# Changes to a nanobody against an NPCBM/NEW2 domain

The target is an NPCBM/NEW2 domain-containing protein from Pseudonocardiaceae.

Target sequence: MELDTSNGDTGPGDGPPIVIGGVKYAKGLGAHAPSVIEYYTDSRCTSVTADVGIDDGQGTNGTGTFEIWADGRKVTDSATVTNQMPAKALSADVTGATFVRLVTTDAGDNKNYDHTDWGNARITCS

Starting nanobody, numbered sequentially along the chain: EVQLVESGGGLVQTGGSLRLSCTASGSDTDFLQMGWYRQVPGTQYELVAGIISSRRTYYEDSVKGRFTISRDNAKNTLYLQMNSLKPEDTGMYYCAGVQIGELPLSWGQGTQVTVSS

All structures and binding effects described here are computed rather than measured.

## Tyrosine in place of Arg56, aspartate in place of Gly101, alanine in place of Pro104

The binder's Arg56 forms a salt bridge with target Asp42, Gly101 shares a backbone hydrogen bond with target Cys125, and Pro104 rests on target Lys27 and Arg122. With these changes, the predicted association seems to hold.

The nanobody adopts a different pose: Tyr56 meets target Met1 and Tyr40, Asp101 pairs with target Arg122, and Ala104 touches target Gly28. New contacts may offset lost ones. The starting design remains the parent sequence, on which the next mutant is built.

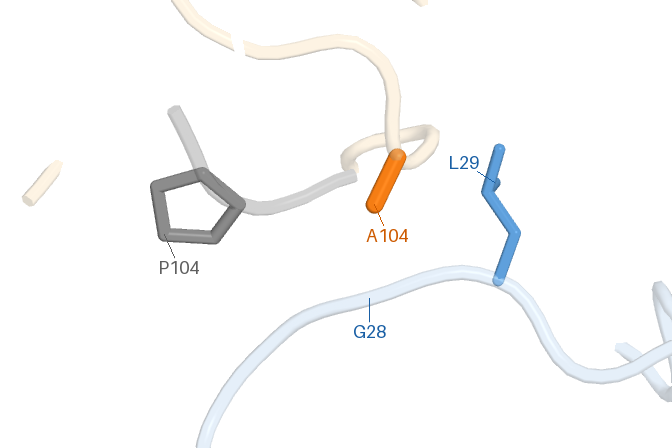
Alanine (orange) in place of Pro104 (gray) near target Gly28 and Leu29 (blue), with the old binder laid onto the new pose. Each close-up shows one of several predicted models, with close polar atoms joined by dashes; only those that persist from model to model count as bonds in the text.

## Glutamine in place of Leu103

Leu103, in the binder's CDR3 loop, pairs its backbone with that of target Ile123. Glutamine here makes predicted binding stronger.

The backbone bond persists, and binder Glu102 gains a salt bridge to target Arg122, while binder Gln44 loses a hydrogen bond to target Pro34. A position that binds through its backbone may leave its side chain in water, which would suit glutamine. This mutant becomes the parent sequence.

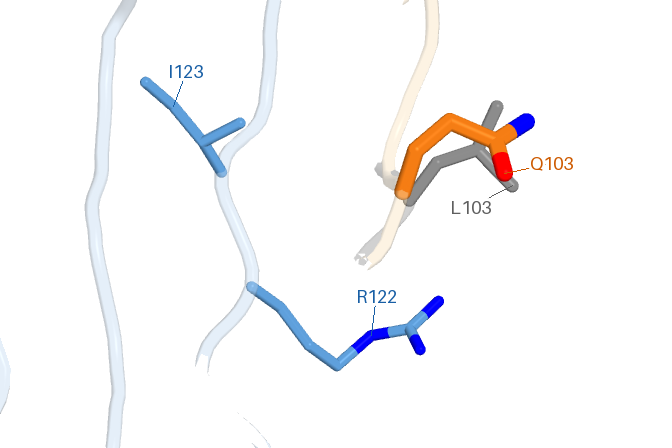
Glutamine in place of Leu103, beside target Arg122 and Ile123.

## Lysine in place of Tyr58, alanine in place of Gly97, aspartate in place of Glu102

The binder's Tyr58 lies against target Tyr40, Gly97 grazes target Tyr39, and Glu102 bonds to target Arg122 and touches target Thr124. The computed effect of these changes on binding is favorable.

Lys58 reaches target Tyr40 and Phe99, Ala97 has no steady partner, and Asp102 keeps target Arg122 but leaves Thr124. This mutant alone cannot apportion the credit. All three changes are carried forward.

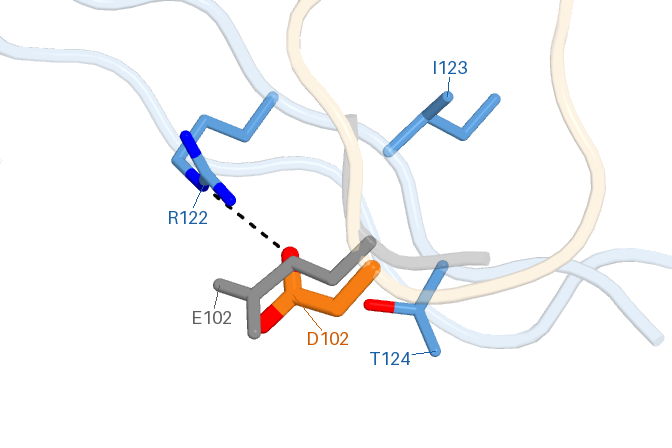
Aspartate in place of Glu102, beside target Arg122, Ile123 and Thr124.

## Glutamate in place of Asp102

The binder's Asp102 holds target Arg122 through a salt bridge and a backbone hydrogen bond. The thing to know about restoring glutamate is that it weakens the modelled interaction.

Both bonds survive and the contact with target Thr124 returns, so the contacts do not explain the loss. The shorter acid is preferred in this background and stays.

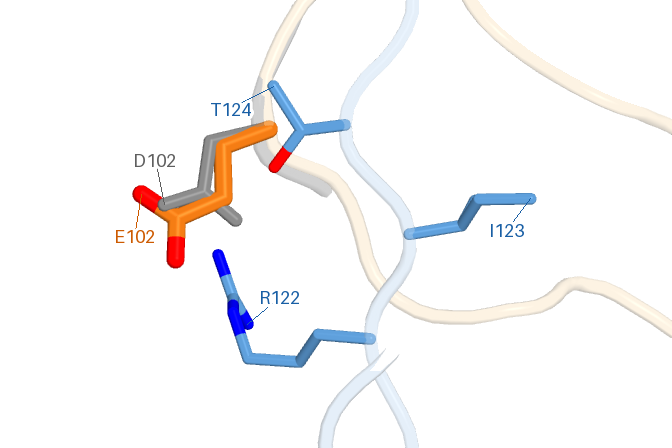
Glutamate in place of Asp102, beside target Arg122, Ile123 and Thr124.

## Lysine in place of Arg56, valine in place of Lys58, alanine in place of Leu105

The binder's Arg56 pairs with target Asp42, and Lys58 lies on target Tyr40 and Phe99. Its Leu105 nestles against target Tyr39 and Ile123, with a backbone bond to target Ala121. With these changes, the predicted association seems to deteriorate sharply.

The pose shifts. Lys56 keeps the salt bridge, but Val58 loses target Phe99, and Ala105 touches only target Leu29 and Tyr39. Lost hydrophobic packing is a likely cause, though no single change is isolated. The parent sequence stands.

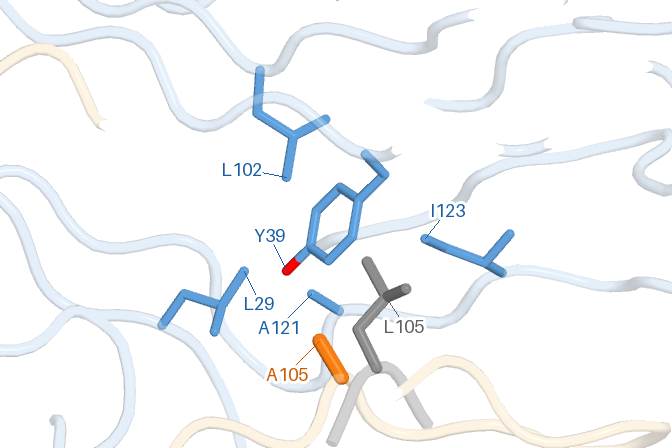
Alanine in place of Leu105, among target Leu29, Tyr39, Leu102, Ala121 and Ile123.

## Aspartate in place of Leu105

Here only the binder's Leu105, seated on target Tyr39 and Ile123, changes. Aspartate makes predicted binding far weaker.

No reliable pose emerges, so new contacts cannot be described. Burying a charge against this hydrophobic patch would probably cost the acid its water with little in return. Leucine stays.

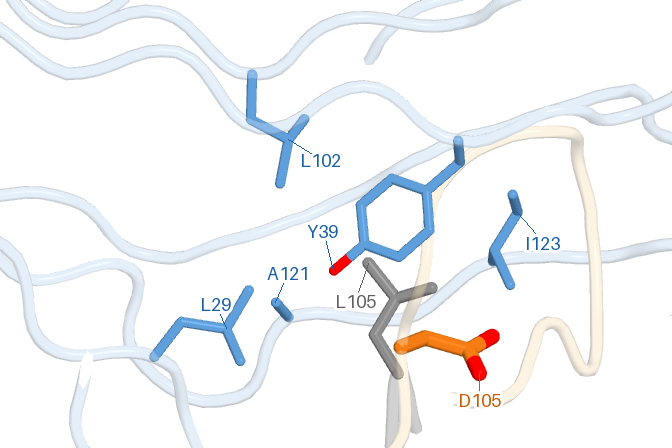
Aspartate in place of Leu105, laid onto the earlier pose among target Leu29, Tyr39, Leu102, Ala121 and Ile123.

## Valine in place of Gln33

Gln33, in the binder's CDR1, only brushes target Tyr40. The effect of valine on predicted binding is favorable.

Val33 packs against that ring, and binder Tyr37 moves its hydrogen bond from the backbone of target Glu38 to that of Tyr40 while gaining contact with target Tyr39. A compact nonpolar group plausibly fits the aromatic surface better than a flexible amide. Valine joins the parent sequence.

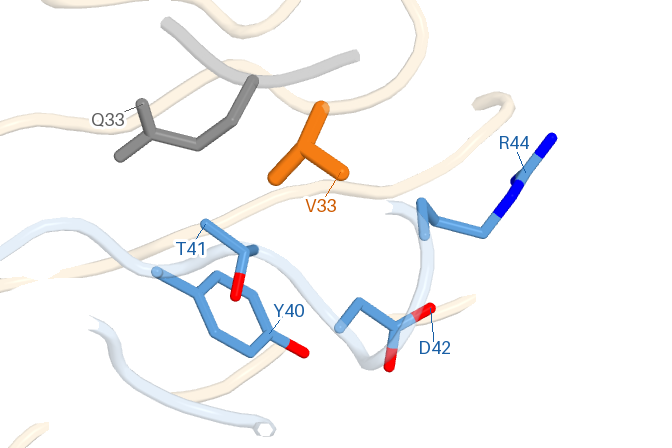
Valine in place of Gln33, near target Tyr40, Thr41, Asp42 and Arg44.

## Glutamate in place of Asp102, alongside Val33

The binder's Asp102 still bonds to target Arg122. The thing to know about glutamate in this background is that it leaves the predicted interaction about the same.

Glu102 keeps those bonds and also leans on the arginine. The earlier preference for aspartate therefore appears to depend on context. The parent sequence is unchanged.

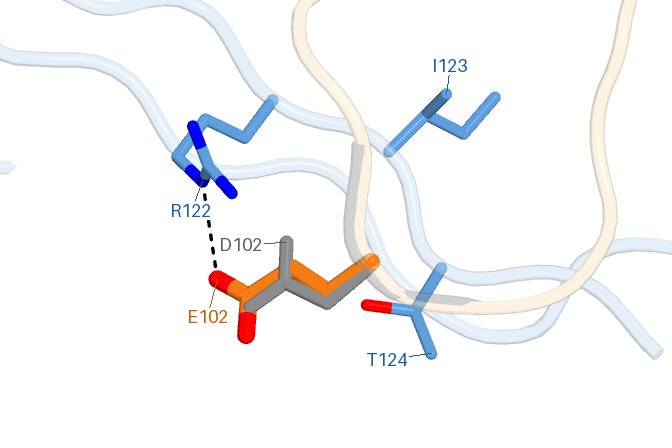
Glutamate in place of Asp102, near target Arg122, Ile123 and Thr124.

## Lysine in place of Arg56, threonine in place of Ile100, glutamate in place of Asp102

The binder's Arg56 and Asp102 pair with target Asp42 and Arg122 respectively, while its Ile100 skims target Cys125. With these changes, the modelled association seems to hold.

Both salt bridges persist, and Thr100 only grazes target Cys125 and Ser126. Conserving the charges while altering a peripheral residue probably disturbs little. None of the changes is kept.

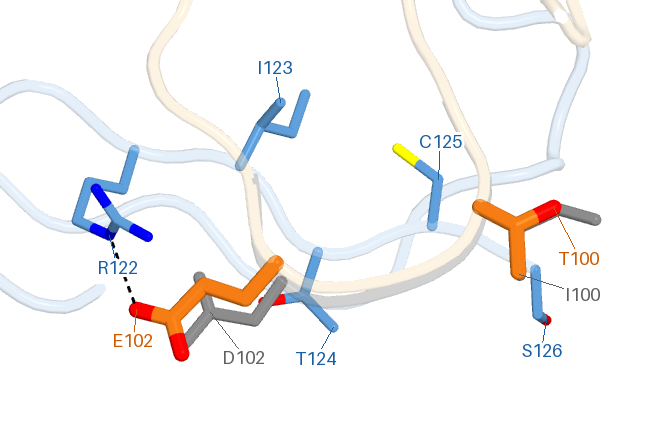
Glutamate in place of Asp102 and threonine in place of Ile100, along target Arg122 to Ser126.

## Serine in place of Leu32, phenylalanine in place of Gly101, lysine in place of Ser106

The binder's Leu32 covers target Arg44, Cys125 and Ser126, Gly101 bonds to the backbone of target Cys125, and Ser106 hardly reaches target Tyr39. These changes make predicted binding much weaker.

Ser32 trades packing for hydrogen bonds to target Arg44 and Ser126, Phe101 keeps the backbone bond, and Lys106 makes only glancing contacts. Lost nonpolar cover at 32 or added bulk at 101 could be responsible. The mutant is set aside.

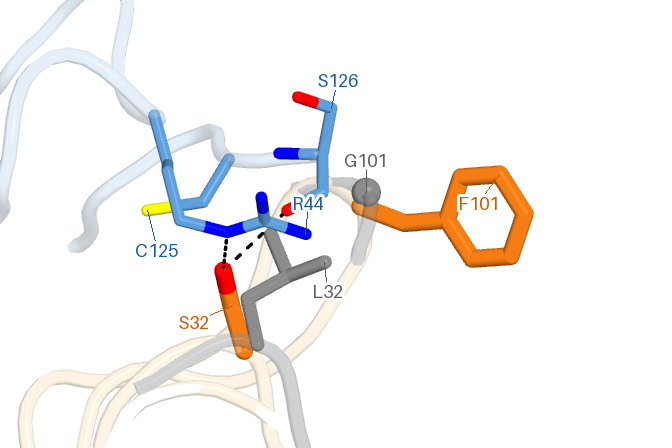
Serine in place of Leu32 and phenylalanine in place of Gly101, near target Arg44, Cys125 and Ser126.

## Glutamate in place of Val33

The binder's Val33 sits on target Tyr40. The computed effect of glutamate on binding is strongly detrimental.

Glu33 still touches the ring, but binder Tyr37 loses its contact with target Tyr39. A carboxylate probably sits poorly on an aromatic surface, especially with target Asp42 nearby. Valine is retained.

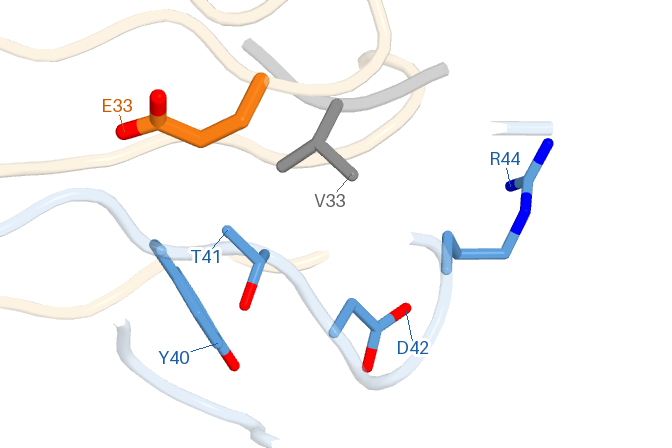
Glutamate in place of Val33, near target Tyr40, Thr41, Asp42 and Arg44.

## Tyrosine in place of Lys58

Lys58, in the binder's CDR2, spans target Tyr40 and Phe99. The thing to know about returning to tyrosine is that it weakens the predicted interaction.

Tyr58 merely brushes target Phe99. Lysine's flexible hydrocarbon stem may follow the two rings more easily than a rigid aromatic group can. The reversal isolates a benefit of Lys58, which stays.

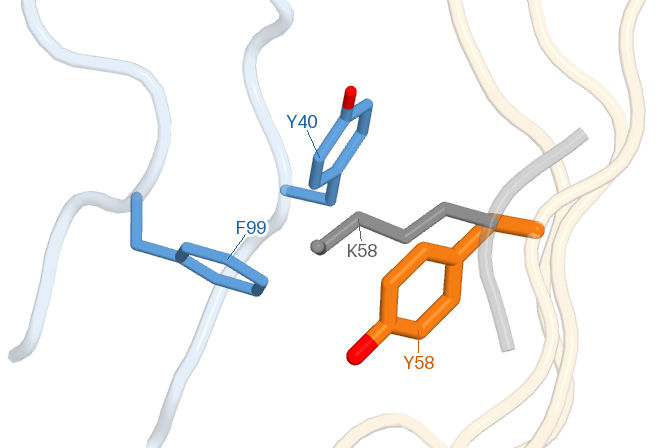
Tyrosine in place of Lys58, beside target Tyr40 and Phe99.

## Glycine in place of Val33, serine in place of Val98, methionine in place of Leu105

The binder's Val33 contacts target Tyr40, Val98 meets target Cys125, and Leu105 lies against target Tyr39, Ala121 and Ile123. With these changes, the predicted association seems to deteriorate greatly.

The mutant cannot be placed on the target with confidence. Altering three nonpolar contacts together may remove too much packing, but their shares are unknown. The parent sequence stands.

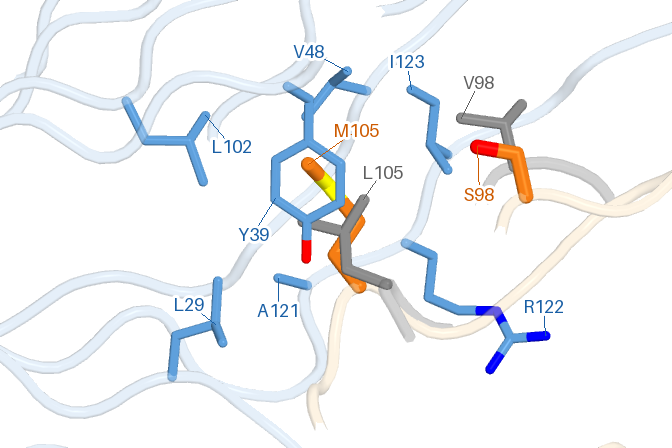
Methionine in place of Leu105 and serine in place of Val98, near target residues including Tyr39, Ala121 and Ile123.

## Threonine in place of Ile100

The binder's Ile100 has only marginal contact with target Cys125. Threonine makes predicted binding essentially no different.

Thr100 skims target Cys125 and Ser126, suggesting that neither side chain is buried enough to matter. Isoleucine remains.

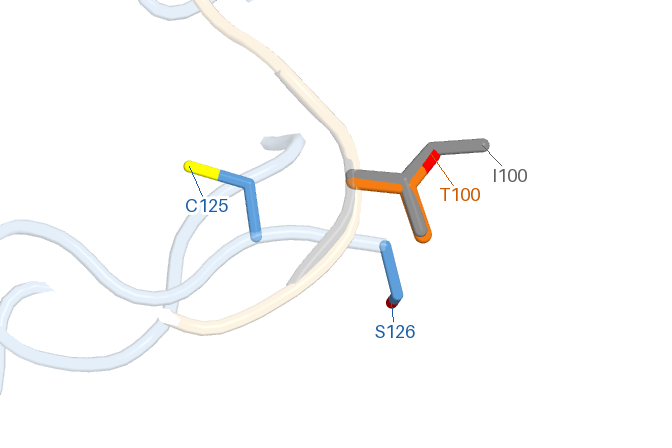
Threonine in place of Ile100, beside target Cys125 and Ser126.

## Asparagine in place of Gly101

The binder's Gly101 pairs backbone to backbone with target Cys125. The effect of asparagine on predicted binding is neutral.

The bond is preserved, so this turn of CDR3 apparently has room for a modest polar side chain. The parent sequence keeps glycine.

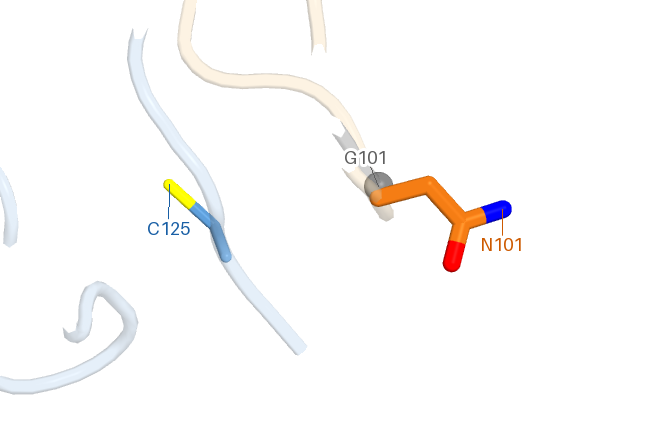
Asparagine in place of Gly101, beside target Cys125.

## Tryptophan in place of Gly101

Again the change falls on the binder's Gly101, backbone partner of target Cys125. The thing to know about tryptophan is that it greatly weakens the modelled interaction.

The backbone bond survives, and the contacts offer no clear cause. A large ring may strain the loop, which would fit both the tolerance of asparagine and the poor showing of the mutant containing Phe101. Glycine stays.

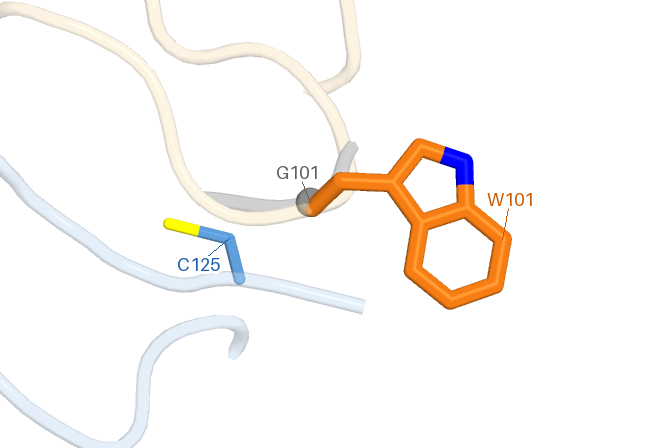
Tryptophan in place of Gly101, beside target Cys125.

## Arginine in place of Asp102

The binder's Asp102 makes a salt bridge and a backbone hydrogen bond with target Arg122. With arginine, the predicted association seems to hold.

Arg102 lies against target Arg122 despite their like charges and hydrogen-bonds to target Thr49. The salt bridge may be worth little, or the new contacts may compensate. The change is not adopted.

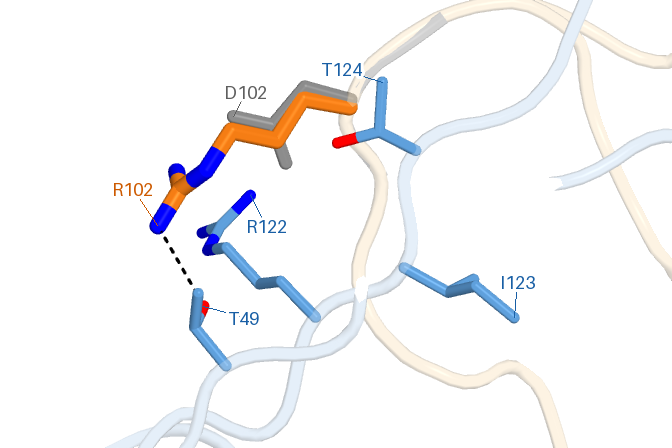
Arginine in place of Asp102, near target Thr49, Arg122, Ile123 and Thr124.

## What this target wants from a binder

The best design is the parent sequence carrying Val33, Lys58, Ala97, Asp102 and Gln103. It is predicted to bind far better than the starting nanobody, with a confidently modelled interface.

Final sequence: EVQLVESGGGLVQTGGSLRLSCTASGSDTDFLVMGWYRQVPGTQYELVAGIISSRRTKYEDSVKGRFTISRDNAKNTLYLQMNSLKPEDTGMYYCAAVQIGDQPLSWGQGTQVTVSS

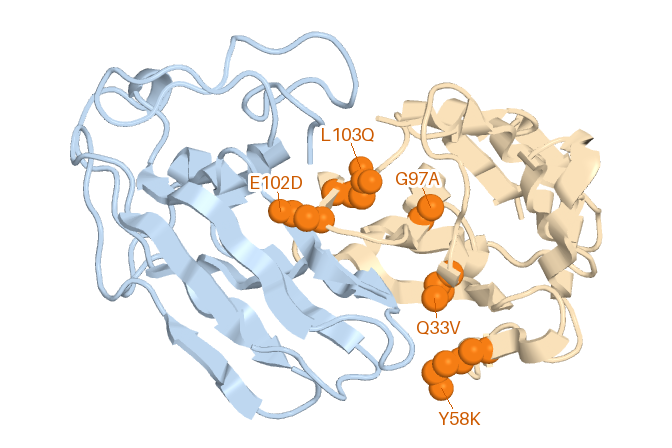
The final complex, with the target pale blue, the binder pale orange and side chains that differ from the start as orange spheres.

The predictions favor nonpolar packing around the target's two neighboring tyrosines. Binder Leu105 covers target Tyr39 and Ile123, a compact valine at binder position 33 meets target Tyr40, and lysine at 58 reaches both target Tyr40 and Phe99. Binder Leu32 and Val98 seem worth keeping near target Cys125, as does a positive charge at 56 facing target Asp42, though none is tested alone. The binder's framework residues Tyr37, Tyr45, Leu47 and Trp107 also line the interface but are never varied.

CDR3 pairs its backbone with target Ala121, Ile123 and Cys125. Along this loop, the predictions favor glutamine over leucine at 103 and accept glycine or asparagine at 101, while 100 and 102 are more forgiving. They disfavor an acid at 33 or 105, a bulky aromatic at 101, and trimming several packing side chains at once.